# Minibinder mutations against a bacterial proline racemase

Proline racemase target: MRSQRVFTTIDTHTGGNPTRTLISGLPKLIGETMAEKMLHMKKEYDWIRKLLMNEPRGHDVMSGALLTDPCHPEADIGVIYIETGGYLPMCGHDTIGVCTALVESGLIPVVEPITSLKLDTPAGLVEVDIAVQDGKAKEVSFCNIPAFY

Starting binder: SISPEELLEKLLNGELDGIIQTVIIIDKDGNIYEIVSPEYEGDVYLVMDEKSYQAVKDYLDLEYQASDEYGNNLYRLKPKGVSIEEVADFIANL

Folding the sequences together gives this model.
Amino acid sequence: MRSQRVFTTIDTHTGGNPTRTLISGLPKLIGETMAEKMLHMKKEYDWIRKLLMNEPRGHDVMSGALLTDPCHPEADIGVIYIETGGYLPMCGHDTIGVCTALVESGLIPVVEPITSLKLDTPAGLVEVDIAVQDGKAKEVSFCNIPAFY
Amino acid sequence: SISPEELLEKLLNGELDGIIQTVIIIDKDGNIYEIVSPEYEGDVYLVMDEKSYQAVKDYLDLEYQASDEYGNNLYRLKPKGVSIEEVADFIANL
């Protein structure tokens, strides 16, 4: 790697689960589905996962997520889940961290008392309701969960 | 309040309570700068190794805070009121 790169993350630790959400700097991923985008990420850009998740800048117990354009026409945003060992099709506690980051970073329109999102994931469309008070995410409720993740 | 050594440990492990914005910059020489702004903190911090520090020390007014046993160093940006975006833009254009 010879060119300058800039990555912006929102790191959350509000319930004992550290989550790192990459909100900017991800190259455009190619794929008609999020599973295909995850494979493109793994093939061409896996060094970004390693940069974010491996020591010294990451940690084995840290959960990670990459925000990208969705594939599903009803989705609000695409999410690719990462960890030190690789990629996950979906992760519930990681999704809670992602929702916290989205609400508190200003990347999405926030509606109080409930903000609703549709996340496009490699495991499918995940619908969540986020309880919001005074600009803070208080609770994330899953309206559906993909059958196999 | 926590010590600078504890702050460095928690930043690197992702264990600092709350929300933290970070910017990670990799320059053309492979130096890595992690710029952090903890939620509701007035200070901006940088985490980098000694080689990376040497690349920016003459351009940024930094106060050494702590080191860990792996060669990661924590610095506080001395000027107040500078945003994480401003520091990141400055480093990105060196």

All structures and binding effects here are computed predictions, untested by experiment.

## The binder's first two strands and nearby loop

The first design mutates the binder at G18L and I24E and is predicted to bind far worse than the starting baseline. In the baseline, Gly18 and Ile24 form backbone hydrogen bonds with target His13 and Phe7 respectively, and Ile24 rests against target Arg57. The mutant cannot be placed reliably on the target, so its contacts offer no explanation.

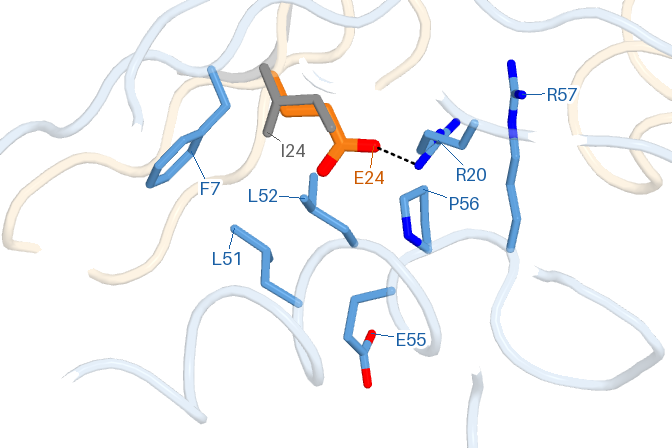
I24E, with the old side chain in gray, the new in orange, and target residues including Phe7, Leu51 and Arg57 in blue. The close-ups each come from a single predicted structure, whose polar contacts are dashed; a bond that most other predictions lack is treated as absent in the text.

D27N with I32M scores below the baseline. Asn27 gains a backbone hydrogen bond to target Arg5, while residue 32 moves from target Arg57 to Leu51. The binder shifts, and its Ile20 loses backbone pairing with target Asp11. A gain at one end of the strand may come at the expense of the other.

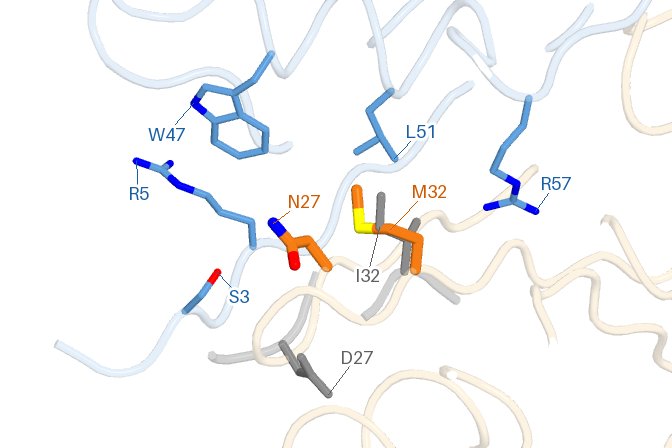
D27N and I32M near target Arg5, Leu51 and Arg57, with the old binder overlaid on the new pose.

A design combining V23D and I24E is predicted to bind worse. Asp23 hydrogen-bonds to target Thr8, which valine only grazes. Glu24 keeps the backbone bond to target Phe7 but no longer lies against Arg57, and binder Ile26 leaves target Leu51. The added polar contact apparently does not repay the lost packing.

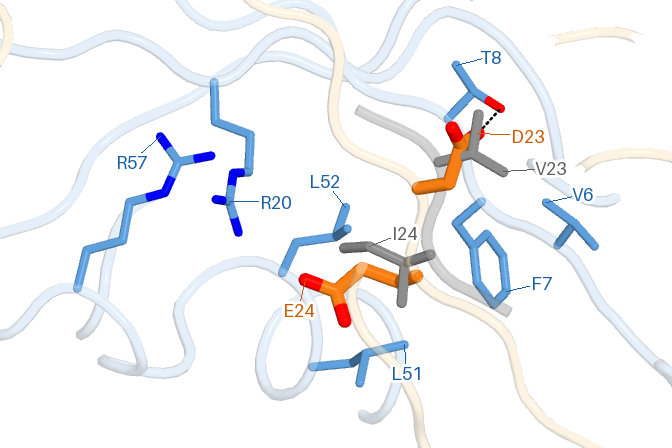
V23D and I24E beside target Phe7, Thr8, Leu51 and Arg57.

## Around target Ile10, His13 and Gln4

Together, D17S, G18H and I19Y score far below the baseline. Binder residues 17 and 18 both lose their hydrogen bonds to target His13, and the pose shifts. Tyr19 retains isoleucine's packing with target Ile10 and Glu104, but not Thr12. Glycine may allow a loop shape that larger residues resist, although neither Gly18 mutation is tested alone.

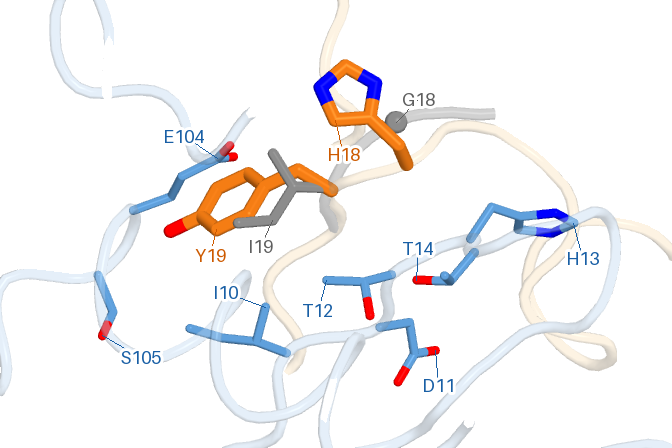
G18H and I19Y near target Ile10, His13 and Glu104.

With E15N and I91G, predicted binding is worse. Asn15 gives up the backbone hydrogen bond that Glu15 makes to target His13, and the bonds from binder Asp17 and Gly18 to that histidine disappear too. Gly91 gains a backbone bond to target Gln4, but glycine may also destabilize the binder helix it occupies.

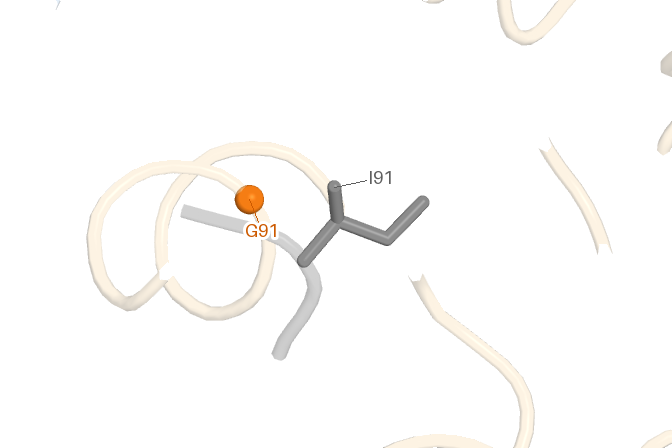
I91G, with no target residue close enough to show.

Q21Y and K28E score above the baseline, and both are carried forward. On the binder's first strand, Tyr21 keeps glutamine's contact with target Ile10 and adds a hydrogen bond to the backbone of target Glu104. A ring tipped with a hydroxyl plausibly suits this mix of nonpolar surface and polar backbone. Glu28 only brushes target Met1, Arg2 and Ser3, though its charge may suit Arg2 better than lysine's does. Either mutation could supply the gain.

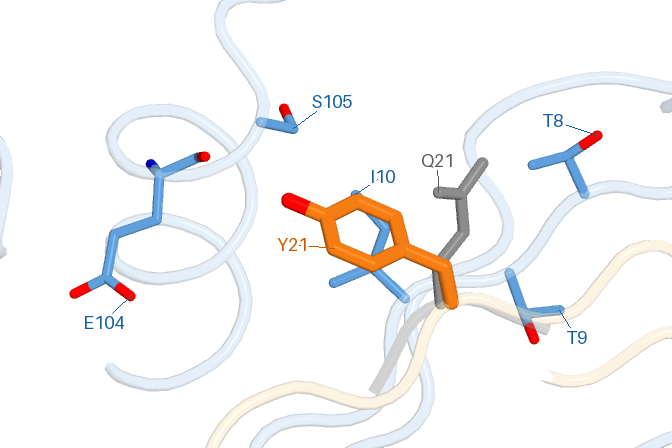
Q21Y beside target Ile10, Glu104 and Ser105.

## The target's N-terminus and Glu55–Arg57 loop

Against this new baseline, V23S, I24L and E34K are predicted to bind worse. Ser23, like valine, makes little contact, while Leu24 adds packing with target Phe7 and Leu51. The charge reversal at binder position 34 exchanges packing and a salt bridge with target Arg57 for a salt bridge with target Glu55. The original pairing may be worth more, or serine may support the strand less well.

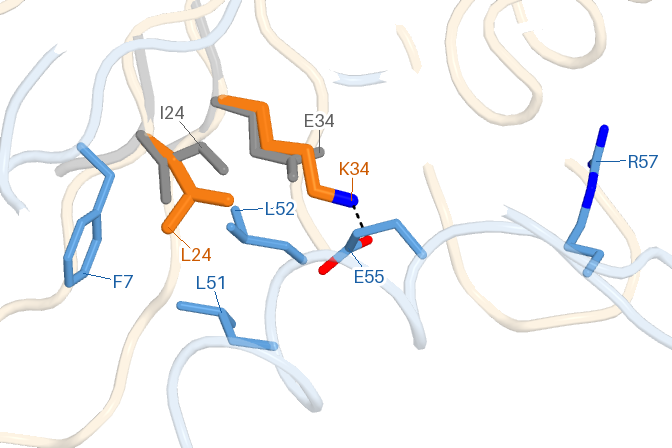
I24L and E34K near target Phe7, Leu51, Glu55 and Arg57.

The design with I25Q and Y70N scores below the baseline. Gln25 still lies against target Val6. Tyr70, in a binder loop, hydrogen-bonds to target Glu55 and rests on Pro56, whereas the shorter Asn70 holds no lasting contact. Losing that reach is a likely cost.

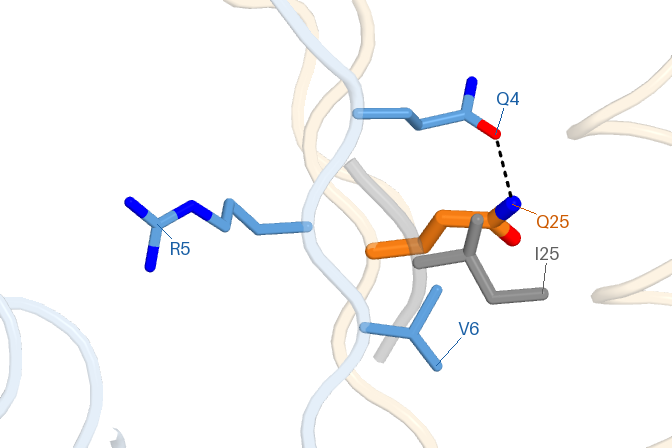
I25Q beside target Gln4, Arg5 and Val6.

I26V plus E28W is predicted to bind worse. Val26 extends its backbone pairing from target Arg5 to include Gln4. Trp28 replaces a glancing contact with a backbone bond to target Arg2 and packing against Arg2 and Gln4. Binder Ala92 loses its bond to target Gln4, but the contacts do not clearly explain the decline.

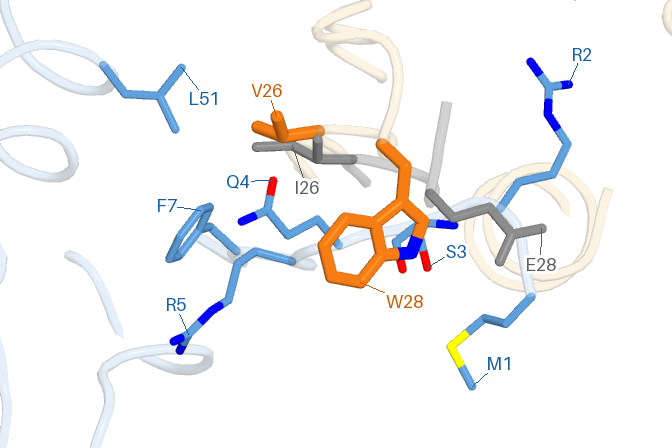
I26V and E28W near target Arg2, Gln4 and Arg5.

## Around target His13, Glu104 and Arg57

Combining D17V, I32G and I91V gives a design that scores far below the baseline. Val17 cannot make aspartate's hydrogen bond to target His13, Gly32 loses light contact with target Leu51 and Arg57, and residue 91 stays marginal. Binder Glu39 also loses its salt bridge to target Lys136. Glycine in the second strand may additionally weaken the binder's fold.

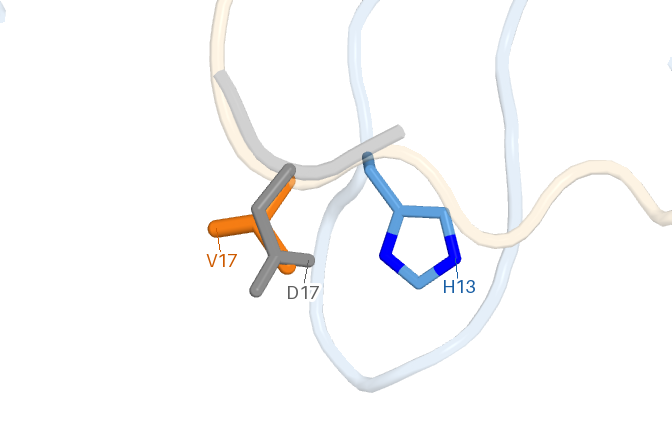
D17V beside target His13.

Y21W, I25A and E28K are predicted to bind worse. Trp21 loses tyrosine's packing with target Ile10 and its bond to target Glu104, the small Ala25 scarcely reaches target Val6, and Lys28 only skims target Arg5. The binder shifts and makes new contacts through its N-terminus. The lost contacts suggest that aromatic bulk alone is insufficient at position 21.

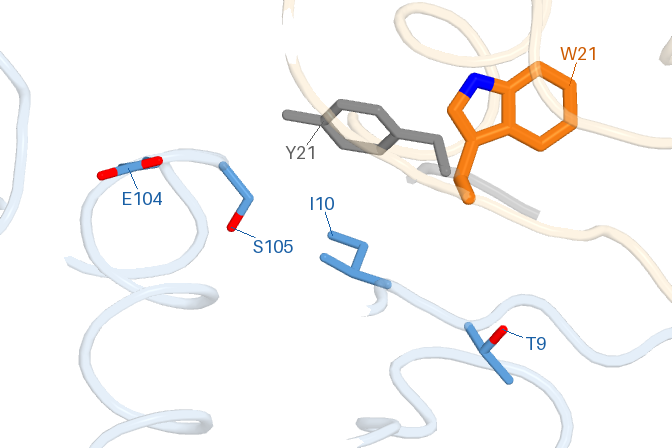
Y21W near target Thr9, Ile10, Glu104 and Ser105.

N13G paired with I24F scores below the baseline. Gly13 keeps the backbone bond to target His59 but loses asparagine's packing there. Phe24 adds contacts with target Phe7, Thr9, Arg20, Leu52 and Arg57, while binder Ala92 loses its bond to target Gln4. The ring may crowd the site, or glycine in the binder's first helix may cancel a benefit.

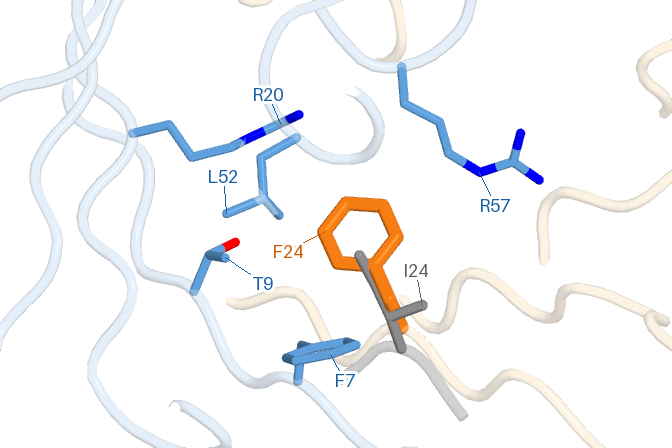
I24F among target Phe7, Thr9, Arg20, Leu52 and Arg57.

## Along target Val6 to His13

Predicted binding is far worse with L16F, I25M and I91V. Phe16 settles against target Asp11, Thr12 and His13, where leucine makes little contact. Met25 stays on target Val6, and Val91 grazes target Met1 and Ser3. Binder Asp17 and Ala92 lose their bonds to target His13 and Gln4, but these mixed changes do not account for so large a drop.

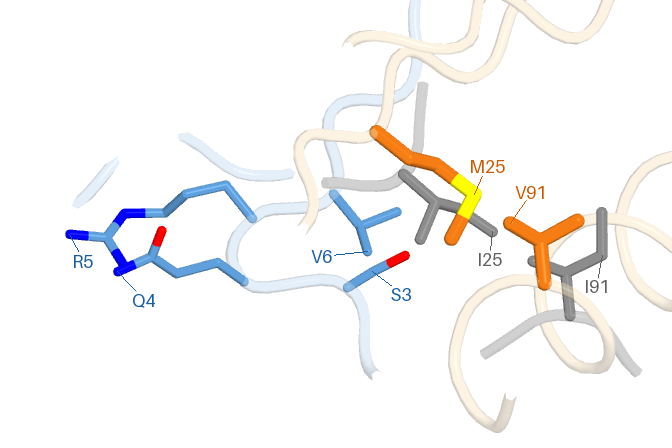
I25M and I91V near target Ser3, Gln4, Arg5 and Val6.

L12F and I24V score far below the baseline. Leu12, in the binder's first helix, makes a backbone bond to target Arg20 and nestles against target Pro56 and Arg57. Phe12 keeps none of this, perhaps because the rigid ring fits poorly. Val24 preserves backbone pairing with target Phe7, while binder Asp17 loses its bond to target His13.

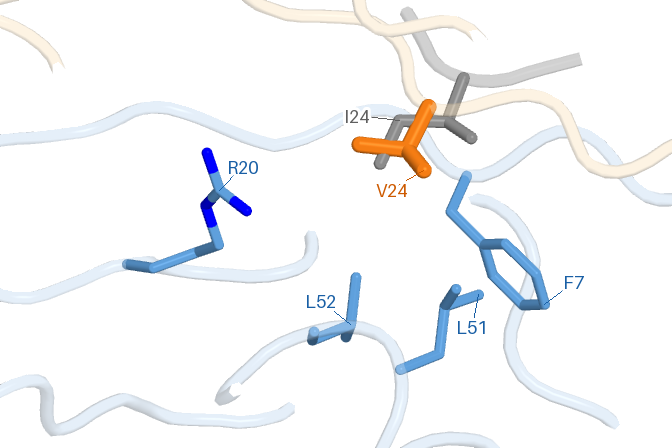
I24V beside target Phe7, Arg20, Leu51 and Leu52.

A design carrying L16N, I24V and N72Y is predicted to bind far worse. Asn16 remains in faint contact with target His13, Val24 stays paired with target Phe7, and Tyr72 gains packing against target Pro56. Binder Asp17 again loses its bond to target His13. The contacts leave the size of the drop unexplained, though reduced hydrophobic bulk at positions 16 and 24 may contribute.

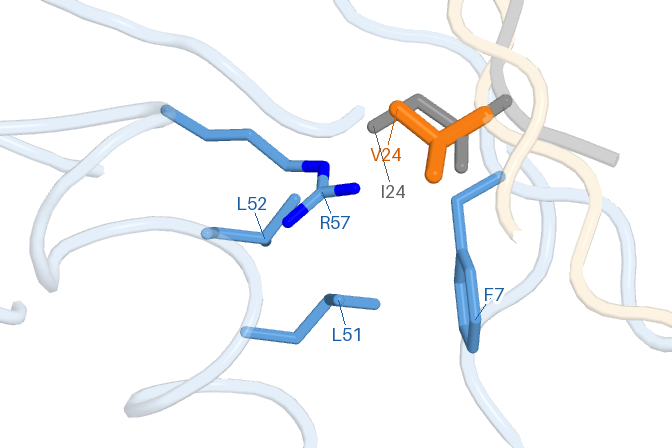
I24V near target Phe7, Leu51, Leu52 and Arg57.

I2L, L16V and I19L score above the baseline and are kept. Binder residue 2 has no steady target contact before or after, and Val16 only brushes target His13. Where Ile19 meets target Glu104, Leu19 also reaches Ile10 and Ser105, and binder Tyr21 gains contact with target Ser105. Leucine's different branching may fit this patch better, although the mutations are not separated. The gain comes despite losing the bond from binder Asp17 to target His13, so that bond appears dispensable.

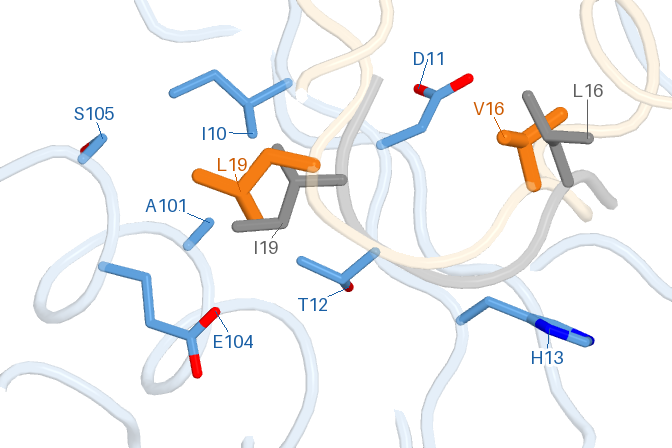
I19L and L16V near target Ile10, His13, Glu104 and Ser105.

## The whole interface

The best design carries I2L, L16V, I19L, Q21Y and K28E. It is predicted to bind far better than the start, with a confidently modeled interface.

Final binder: SLSPEELLEKLLNGEVDGLIYTVIIIDEDGNIYEIVSPEYEGDVYLVMDEKSYQAVKDYLDLEYQASDEYGNNLYRLKPKGVSIEEVADFIANL

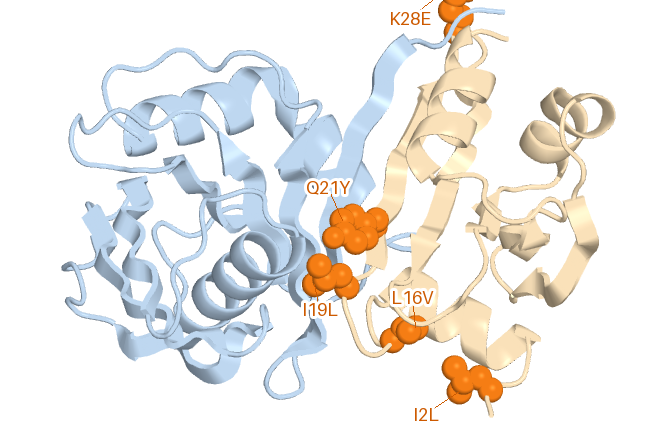
The final complex, with the target in pale blue, the binder in pale orange and side chains that differ from the start as orange spheres.

The predictions favor a binder strand whose Ile20, Thr22, Ile24 and Ile26 pair through their backbones with target Asp11, Thr9, Phe7 and Arg5. Beside it, they favor an aliphatic leucine at binder position 19 and tyrosine at 21 to cover target Ile10, Glu104 and Ser105, with hydrophobic Ile25 against target Val6. Isoleucine remains the safest choice at binder position 24: every design replacing it scores lower, though always with other mutations present.

Around the target's Glu55–His59 loop, the favored binder side chains are aliphatic Leu12, polar Asn13 against target His59, acidic Glu34 opposite target Arg57, and aromatic, hydrogen-bonding Tyr70 at target Glu55 and Pro56. Elsewhere, binder Glu39 supplies a negative charge for target Lys136.

Judging from combined mutations, the predictions disfavor replacing binder Gly18 with a bulky residue, reversing the charge at 34, making positions 23 to 25 polar, and introducing glycine into helices or strands. Extra contacts from a large aromatic residue are not by themselves a sign of better predicted binding.